Our target is Nlp, a DNA-binding transcriptional regulator from an unclassified Candidatus Accumulibacter. Here is its sequence, which may be just one domain: MEPADIQCALKKARTSQAEIARKLGVSPTTVTYVVTGKSTSRRIATAIAAATGLTLDVLWPGRYSTPKETA

The site combines helices and loops, with a hydrophobic spot at L24, an aromatic ring at Y33, and a loop from K38 to S41 leading into two arginines, R42 and R43.

Our binder is a nanobody, numbered sequentially along its chain, and it starts like this: EVQLVESGGGLVQPGGSLRLSCTTSTSLLRLDSMGWYRQAPGKQRELVASISKDGTIYYADSMKGRFTISRDNARNTVFLEMNNLTTEDTAVYYCNAEFSRGEYDIDDYWGQGTQVTVSS

Co-folded model of the target and the binder:
Amino acid sequence: MEPADIQCALKKARTSQAEIARKLGVSPTTVTYVVTGKSTSRRIATAIAAATGLTLDVLWPGRYSTPKETA
Amino acid sequence: EVQLVESGGGLVQPGGSLRLSCTTSTSLLRLDSMGWYRQAPGKQRELVASISKDGTIYYADSMKGRFTISRDNARNTVFLEMNNLTTEDTAVYYCNAEFSRGEYDIDDYWGQGTQVTVSS
Repeated sequence: MEPADIQCALKKARTSQAEIARKLGVSPTTVTYVVTGKSTSRRIATAIAAATGLTLDVLWPGRYSTPKETA
Repeated sequence: EVQLVESGGGLVQPGGSLRLSCTTSTSLLRLDSMGWYRQAPGKQRELVASISKDGTIYYADSMKGRFTISRDNARNTVFLEMNNLTTEDTAVYYCNAEFSRGEYDIDDYWGQGTQVTVSS
């Protein structure tokens, strides 16, 4: 998804990048870096995914691969 | 390098409780956050709870107040108290730490995982 689409999904979920930042105790700038793909943080990305009801692969395709399951 | 060691997993009946512990090789105050993830077979690893260096606590909505994260900075240990467990809580629970090396560089550190099985 494009950063603007992610921000829209957060608005539709009645939240924001600033609210995610507050909940996690990080700066809003750090959340913006994750949304735009400038930084990677599974903690921030997972919180956004949970808030929007979308998966990490939908939000950031290929950036947060699930570790391979051992058989 | 940050090393994380989890303990406290096991088999528990539905409605039961467990307390997980995670000890780090460095001061918790040097890390941006500590937290717990879980991963059931065939599912993505999901964030359960986190606590930032300033003490800000986050819980995933699916936990609905059943889980409590806490820390002991003197022992470099973070805890996850899990109450009213159901079979849906069955997963490997991983301790995670985040460390910022710079403005854009956030490193993740993971423990080996501890199995939690909720079964009658």

Every structure and outcome I describe is a prediction from modeled complexes, not a measurement.

At the outset, the binder's CDR2 lies against target L24, G25 and R43, and CDR1 also reaches R43. CDR3 meets Y33, the loop and R43, while framework residues Y37, L47 and W110 cover R42 and T46.

We begin with T56V+F99L. Binder T56 rests on target L24 and G25, while F99 has no lasting contact. The way I see it, the pair is a predicted gain for binding, and it becomes the current lead. V56 keeps the same neighbors, and L99 stays uninvolved. Trading a hydroxyl for a methyl plausibly suits the target's leucine, though I can't separate the two changes.

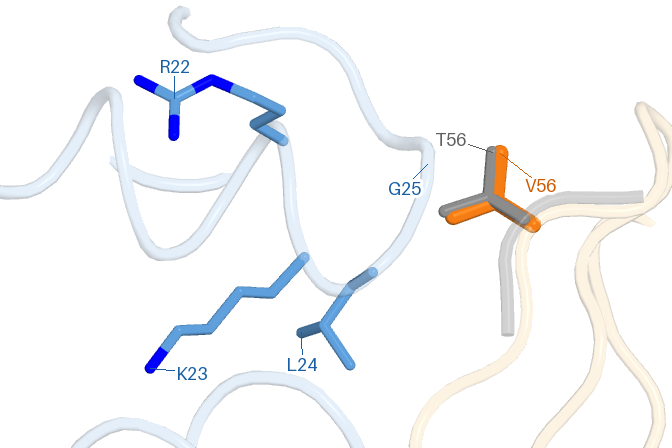
T56V beside target K23, L24 and G25, with the old side chain gray, the new one orange and the target blue. These views use one predicted model apiece and draw its polar contacts as dashes; the text follows the consensus of the predictions, so the two can differ.

Next comes S33G+E98G+L99F+I106V. Binder S33 hydrogen-bonds to target R43, and E98 bonds to S41 and forms a salt bridge with R43. L99 has no steady partner, and I106 only grazes the target. The likely effect is that binding gets much weaker. The model finds no reliable placement, perhaps because the glycines remove two side chains holding R43.

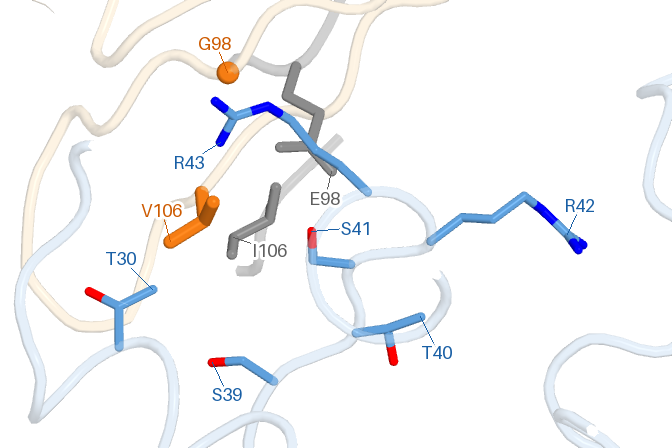
I106V and E98G near target T30 and S39 through R43.

Back on the current lead, we try V56S+Y58F, changing two binder residues that lean on target L24. Now, when it comes to this pair, predicted binding gets far worse. No convincing complex emerges. Serine may offer too little hydrophobic surface, or the tyrosine hydroxyl may matter.

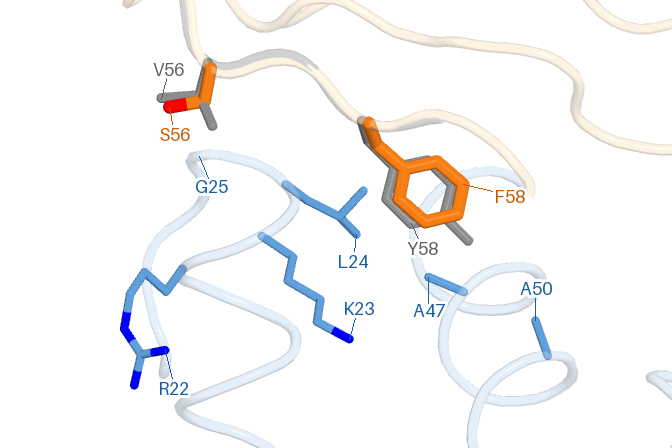
V56S+Y58F, overlaid on the current lead's pose, near target L24, G25 and A47.

Y104R alters a CDR3 tyrosine that lies against target Y33 and K38, its backbone hydrogen-bonded to S39. I read the prediction as a loss for binding, so the tyrosine stays. Arginine keeps the S39 bond, touches K38 and bonds to its backbone, but leaves Y33. I suspect a flexible chain is a poor substitute for the ring.

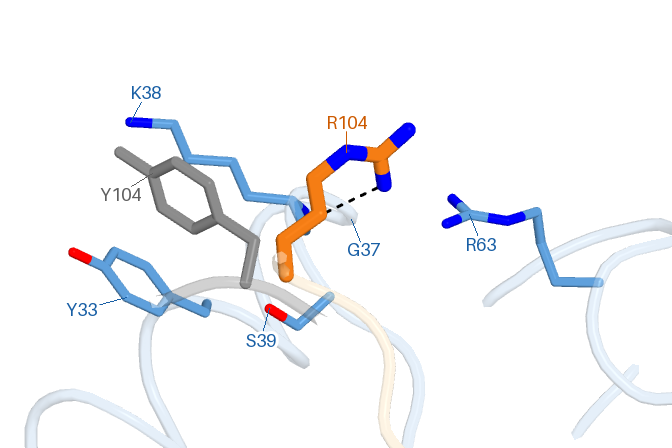
Y104R among target Y33, K38 and S39.

Take S50Q+Y58K+E103L+Y104L. Binder S50 touches target R43, Y58 touches L24, E103 hydrogen-bonds to Y33, and Y104 meets Y33 and K38. The expected effect is much weaker binding. With no trustworthy structure to inspect, I can only suggest that losing both aromatic rings is costly.

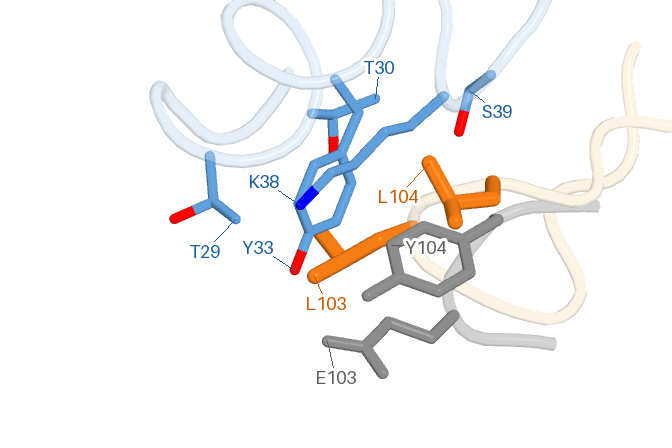
E103L and Y104L, superimposed on the current lead's pose, near target Y33, K38 and S39.

V56L adds one carbon to the binder side chain resting on target L24 and G25. With this change, modeled binding gets far worse. The binder no longer settles clearly into place. Hydrophobicity alone seems insufficient, and this spot probably needs valine's compact shape.

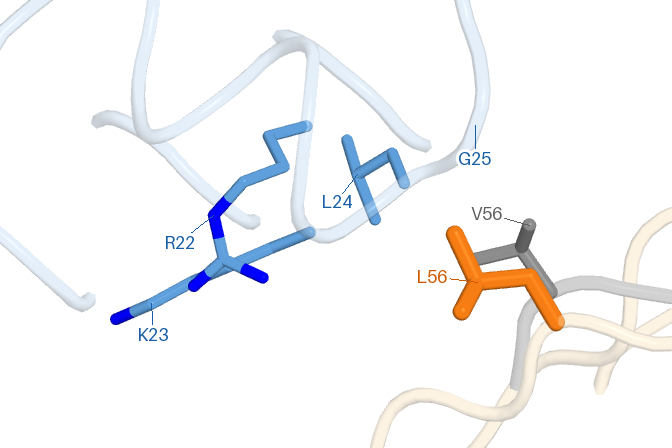
V56L beside target R22 through G25.

Then there is Y58P+Y104F, replacing the binder tyrosines on target L24 and on Y33 and K38. As I see it, this is a large predicted loss. The complex becomes uncertain. Proline removes a ring and could distort the strand, making it my main suspect, but phenylalanine isn't tested alone.

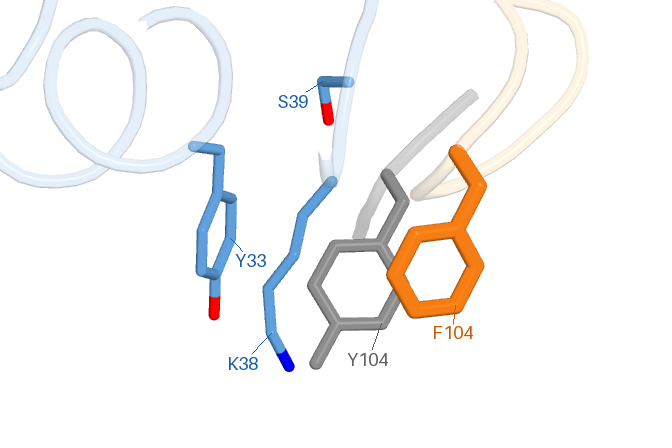
Y104F with target Y33, K38 and S39.

Y104E puts an acid where the binder's ring meets target Y33 and K38. Its likely effect is that binding gets weaker, and the current lead stands. Yet glutamate keeps both contacts and the S39 backbone bond, and adds a salt bridge to K38, while binder I106 settles against target S41. The contacts don't explain the loss. Perhaps an exposed charge pair can't repay the loss of tyrosine's broad face.

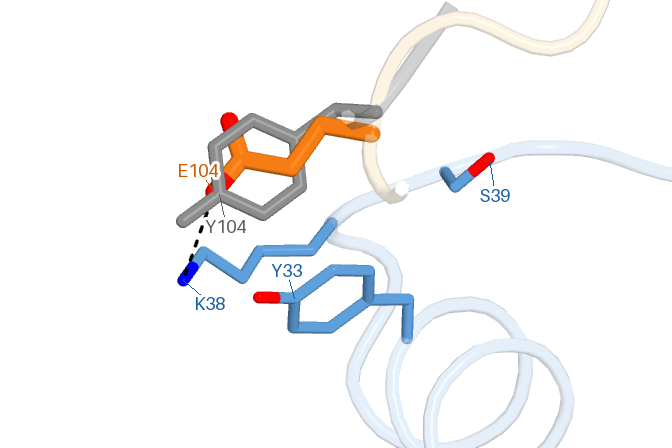
Y104E with target Y33, K38 and S39.

Consider S52G+I57V+I106V+D108N. Binder S52 sits against target G25, while I57, I106 and D108 merely brush K23, the region around T40, and R42, respectively. For this combination, computed binding gets far worse. No dependable arrangement appears, and such light contacts hardly explain why. Glycine might loosen CDR2, and asparagine removes a charge near R42.

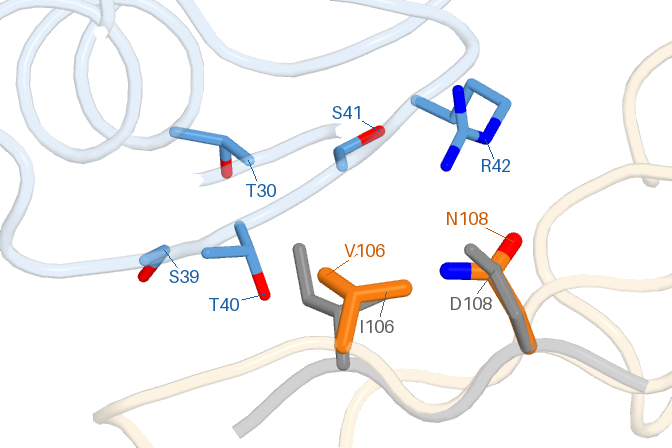
I106V and D108N, placed on the current lead's pose, near target S39 through R42.

D108E lengthens that same binder aspartate, which scarcely reaches target R42. To my eye, the prediction is a gain for binding, and this becomes the current lead. E108 now lies against R42 and forms a salt bridge with it. Binder E98 also gains packing with target S41 and a bond to the R42 backbone. One extra methylene apparently brings the charge within reach.

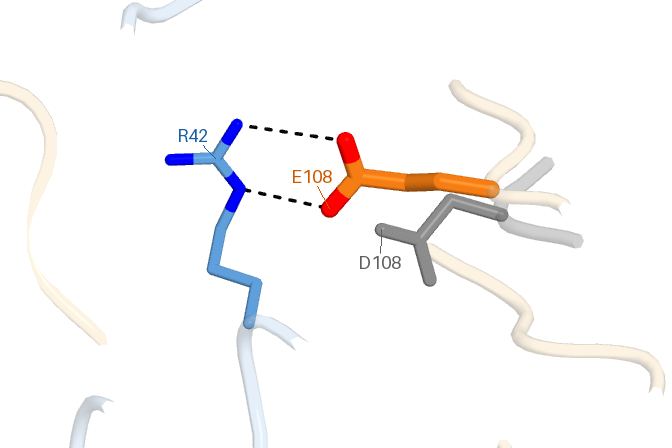
D108E beside target R42.

From there we try S52P, at a binder serine now only skimming target L24, G25 and R43. The likely result is much weaker binding. The model can't place the binder with any assurance. Proline restricts the backbone, so it may bend CDR2 out of shape.

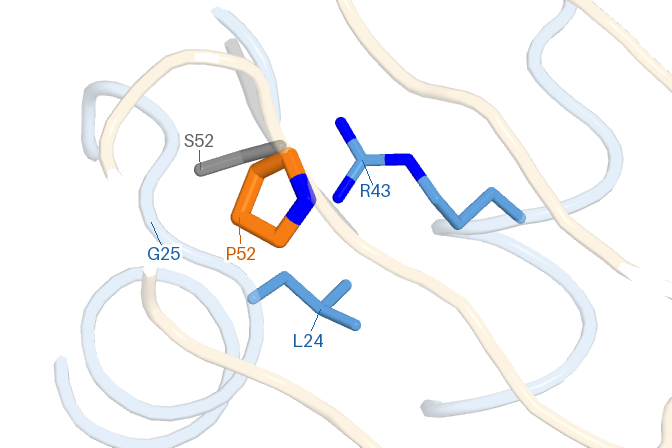
S52P, overlaid on the current lead's pose, near target L24, G25 and R43.

In S33Q+I57V+E98Q+Y104Q, binder S33 starts out bonded to target R43, and I57 brushes K23. E98 bonds to S41 and the backbone of both arginines, and Y104 covers Y33 and K38. When it comes to this set, predicted binding falls sharply. The binding mode is unresolved, with the lost charge, the lost ring and crowding near R43 all possible causes.

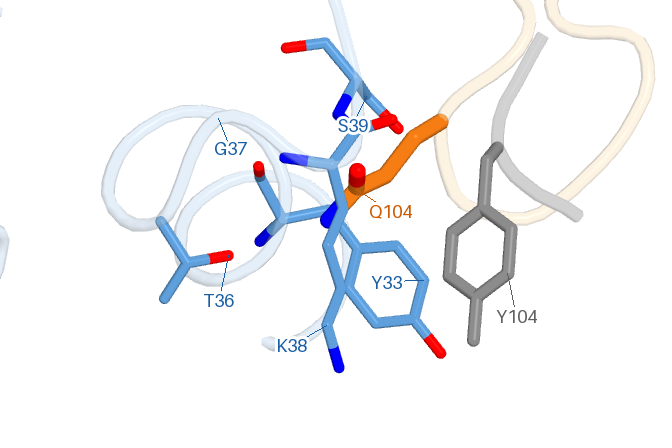
Y104Q, superimposed on the current lead's pose, near target Y33, K38 and S39.

D32S+Y58K changes a binder aspartate at the fringe of target R43 and the tyrosine lying on L24 and A47. The way I see it, this is a large computed loss. There is no credible docked structure. Besides sacrificing the ring, the pair makes the binder more positive, which may sit badly with these arginines.

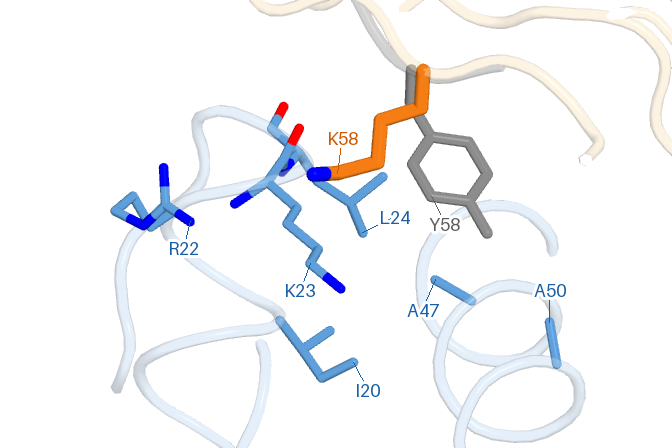
Y58K, placed on the current lead's pose, near target K23, L24 and A47.

D32E+E98A involves that same aspartate and the binder glutamate bonded to target S41 and the R42 and R43 backbone. The expected effect is that binding gets far weaker. The placement is again doubtful. Alanine can't make those side-chain bonds, which seems the simplest explanation, though D32E may contribute.

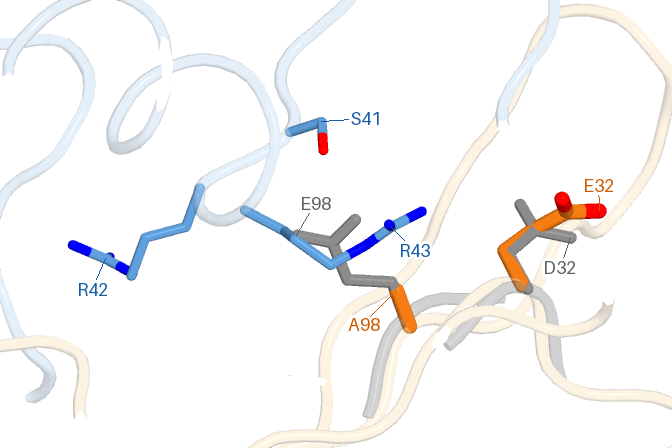
D32E+E98A, overlaid on the current lead's pose, near target S41, R42 and R43.

Another round brings D54G+I57T+G102S+E103R. Binder D54 and G102 have no regular partners, I57 grazes target K23, and E103 touches and hydrogen-bonds to Y33. As for these changes, predicted binding gets better, and all four join the current lead. R103 rests on Y33 without the hydrogen bond, and the other three remain peripheral. Target R43 loses its bond to binder S33 but gains bonds to S50 and the V56 backbone. That rearrangement may be the benefit, but no single change can claim it.

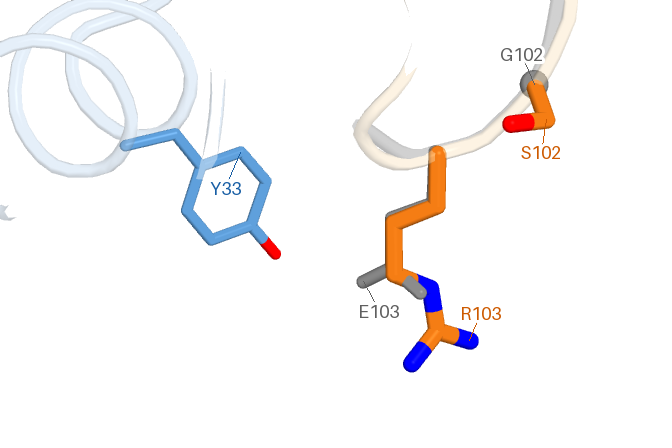
E103R and G102S near target Y33.

Now take S33E+I51W+E98Y+Y104N. Binder S33 lies against target R43, and I51 just reaches it. E98 holds S41 through R43, and Y104 meets Y33, K38 and S39. I read this as a large predicted loss for binding. No well-defined complex results, possibly because bulky rings disrupt the fit around R43 while position 104 loses its own ring.

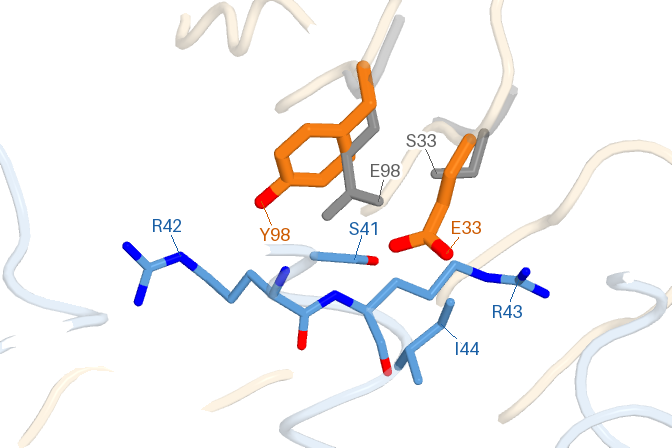
E98Y and S33E, superimposed on the current lead's pose, near target S41 through I44.

The best design overall carries D54G+T56V+I57T+F99L+G102S+E103R+D108E. It is predicted to bind far better than the start, with a confidently modeled interface, and here it is: EVQLVESGGGLVQPGGSLRLSCTTSTSLLRLDSMGWYRQAPGKQRELVASISKGGVTYYADSMKGRFTISRDNARNTVFLEMNNLTTEDTAVYYCNAELSRSRYDIDEYWGQGTQVTVSS

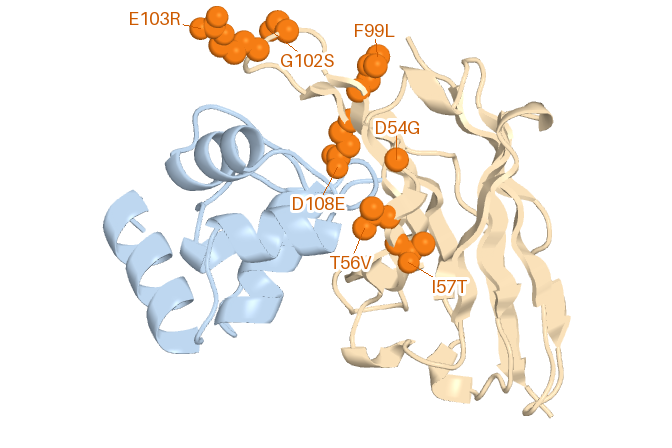
The whole final complex, target pale blue and binder pale orange, with side chains that differ from the start as orange spheres.

So what does this target want? The predictions favor glutamate at binder position 108, long enough to reach target R42, and another at 98 to hold S41 and the neighboring backbone. They favor compact valine at 56 and tyrosine at 58 against target L24, and tyrosine at 104 against Y33 and K38. Small serines at binder 33 and 50 accommodate target R43, binder 103 tolerates either charge, and the unchanged framework residues Y37, L47 and W110 supply packing.

They argue against leucine at 56, proline at 52, and arginine or glutamate at 104. Replacing binder S33, Y58 or E98 also looks risky, although that evidence comes only from combined changes.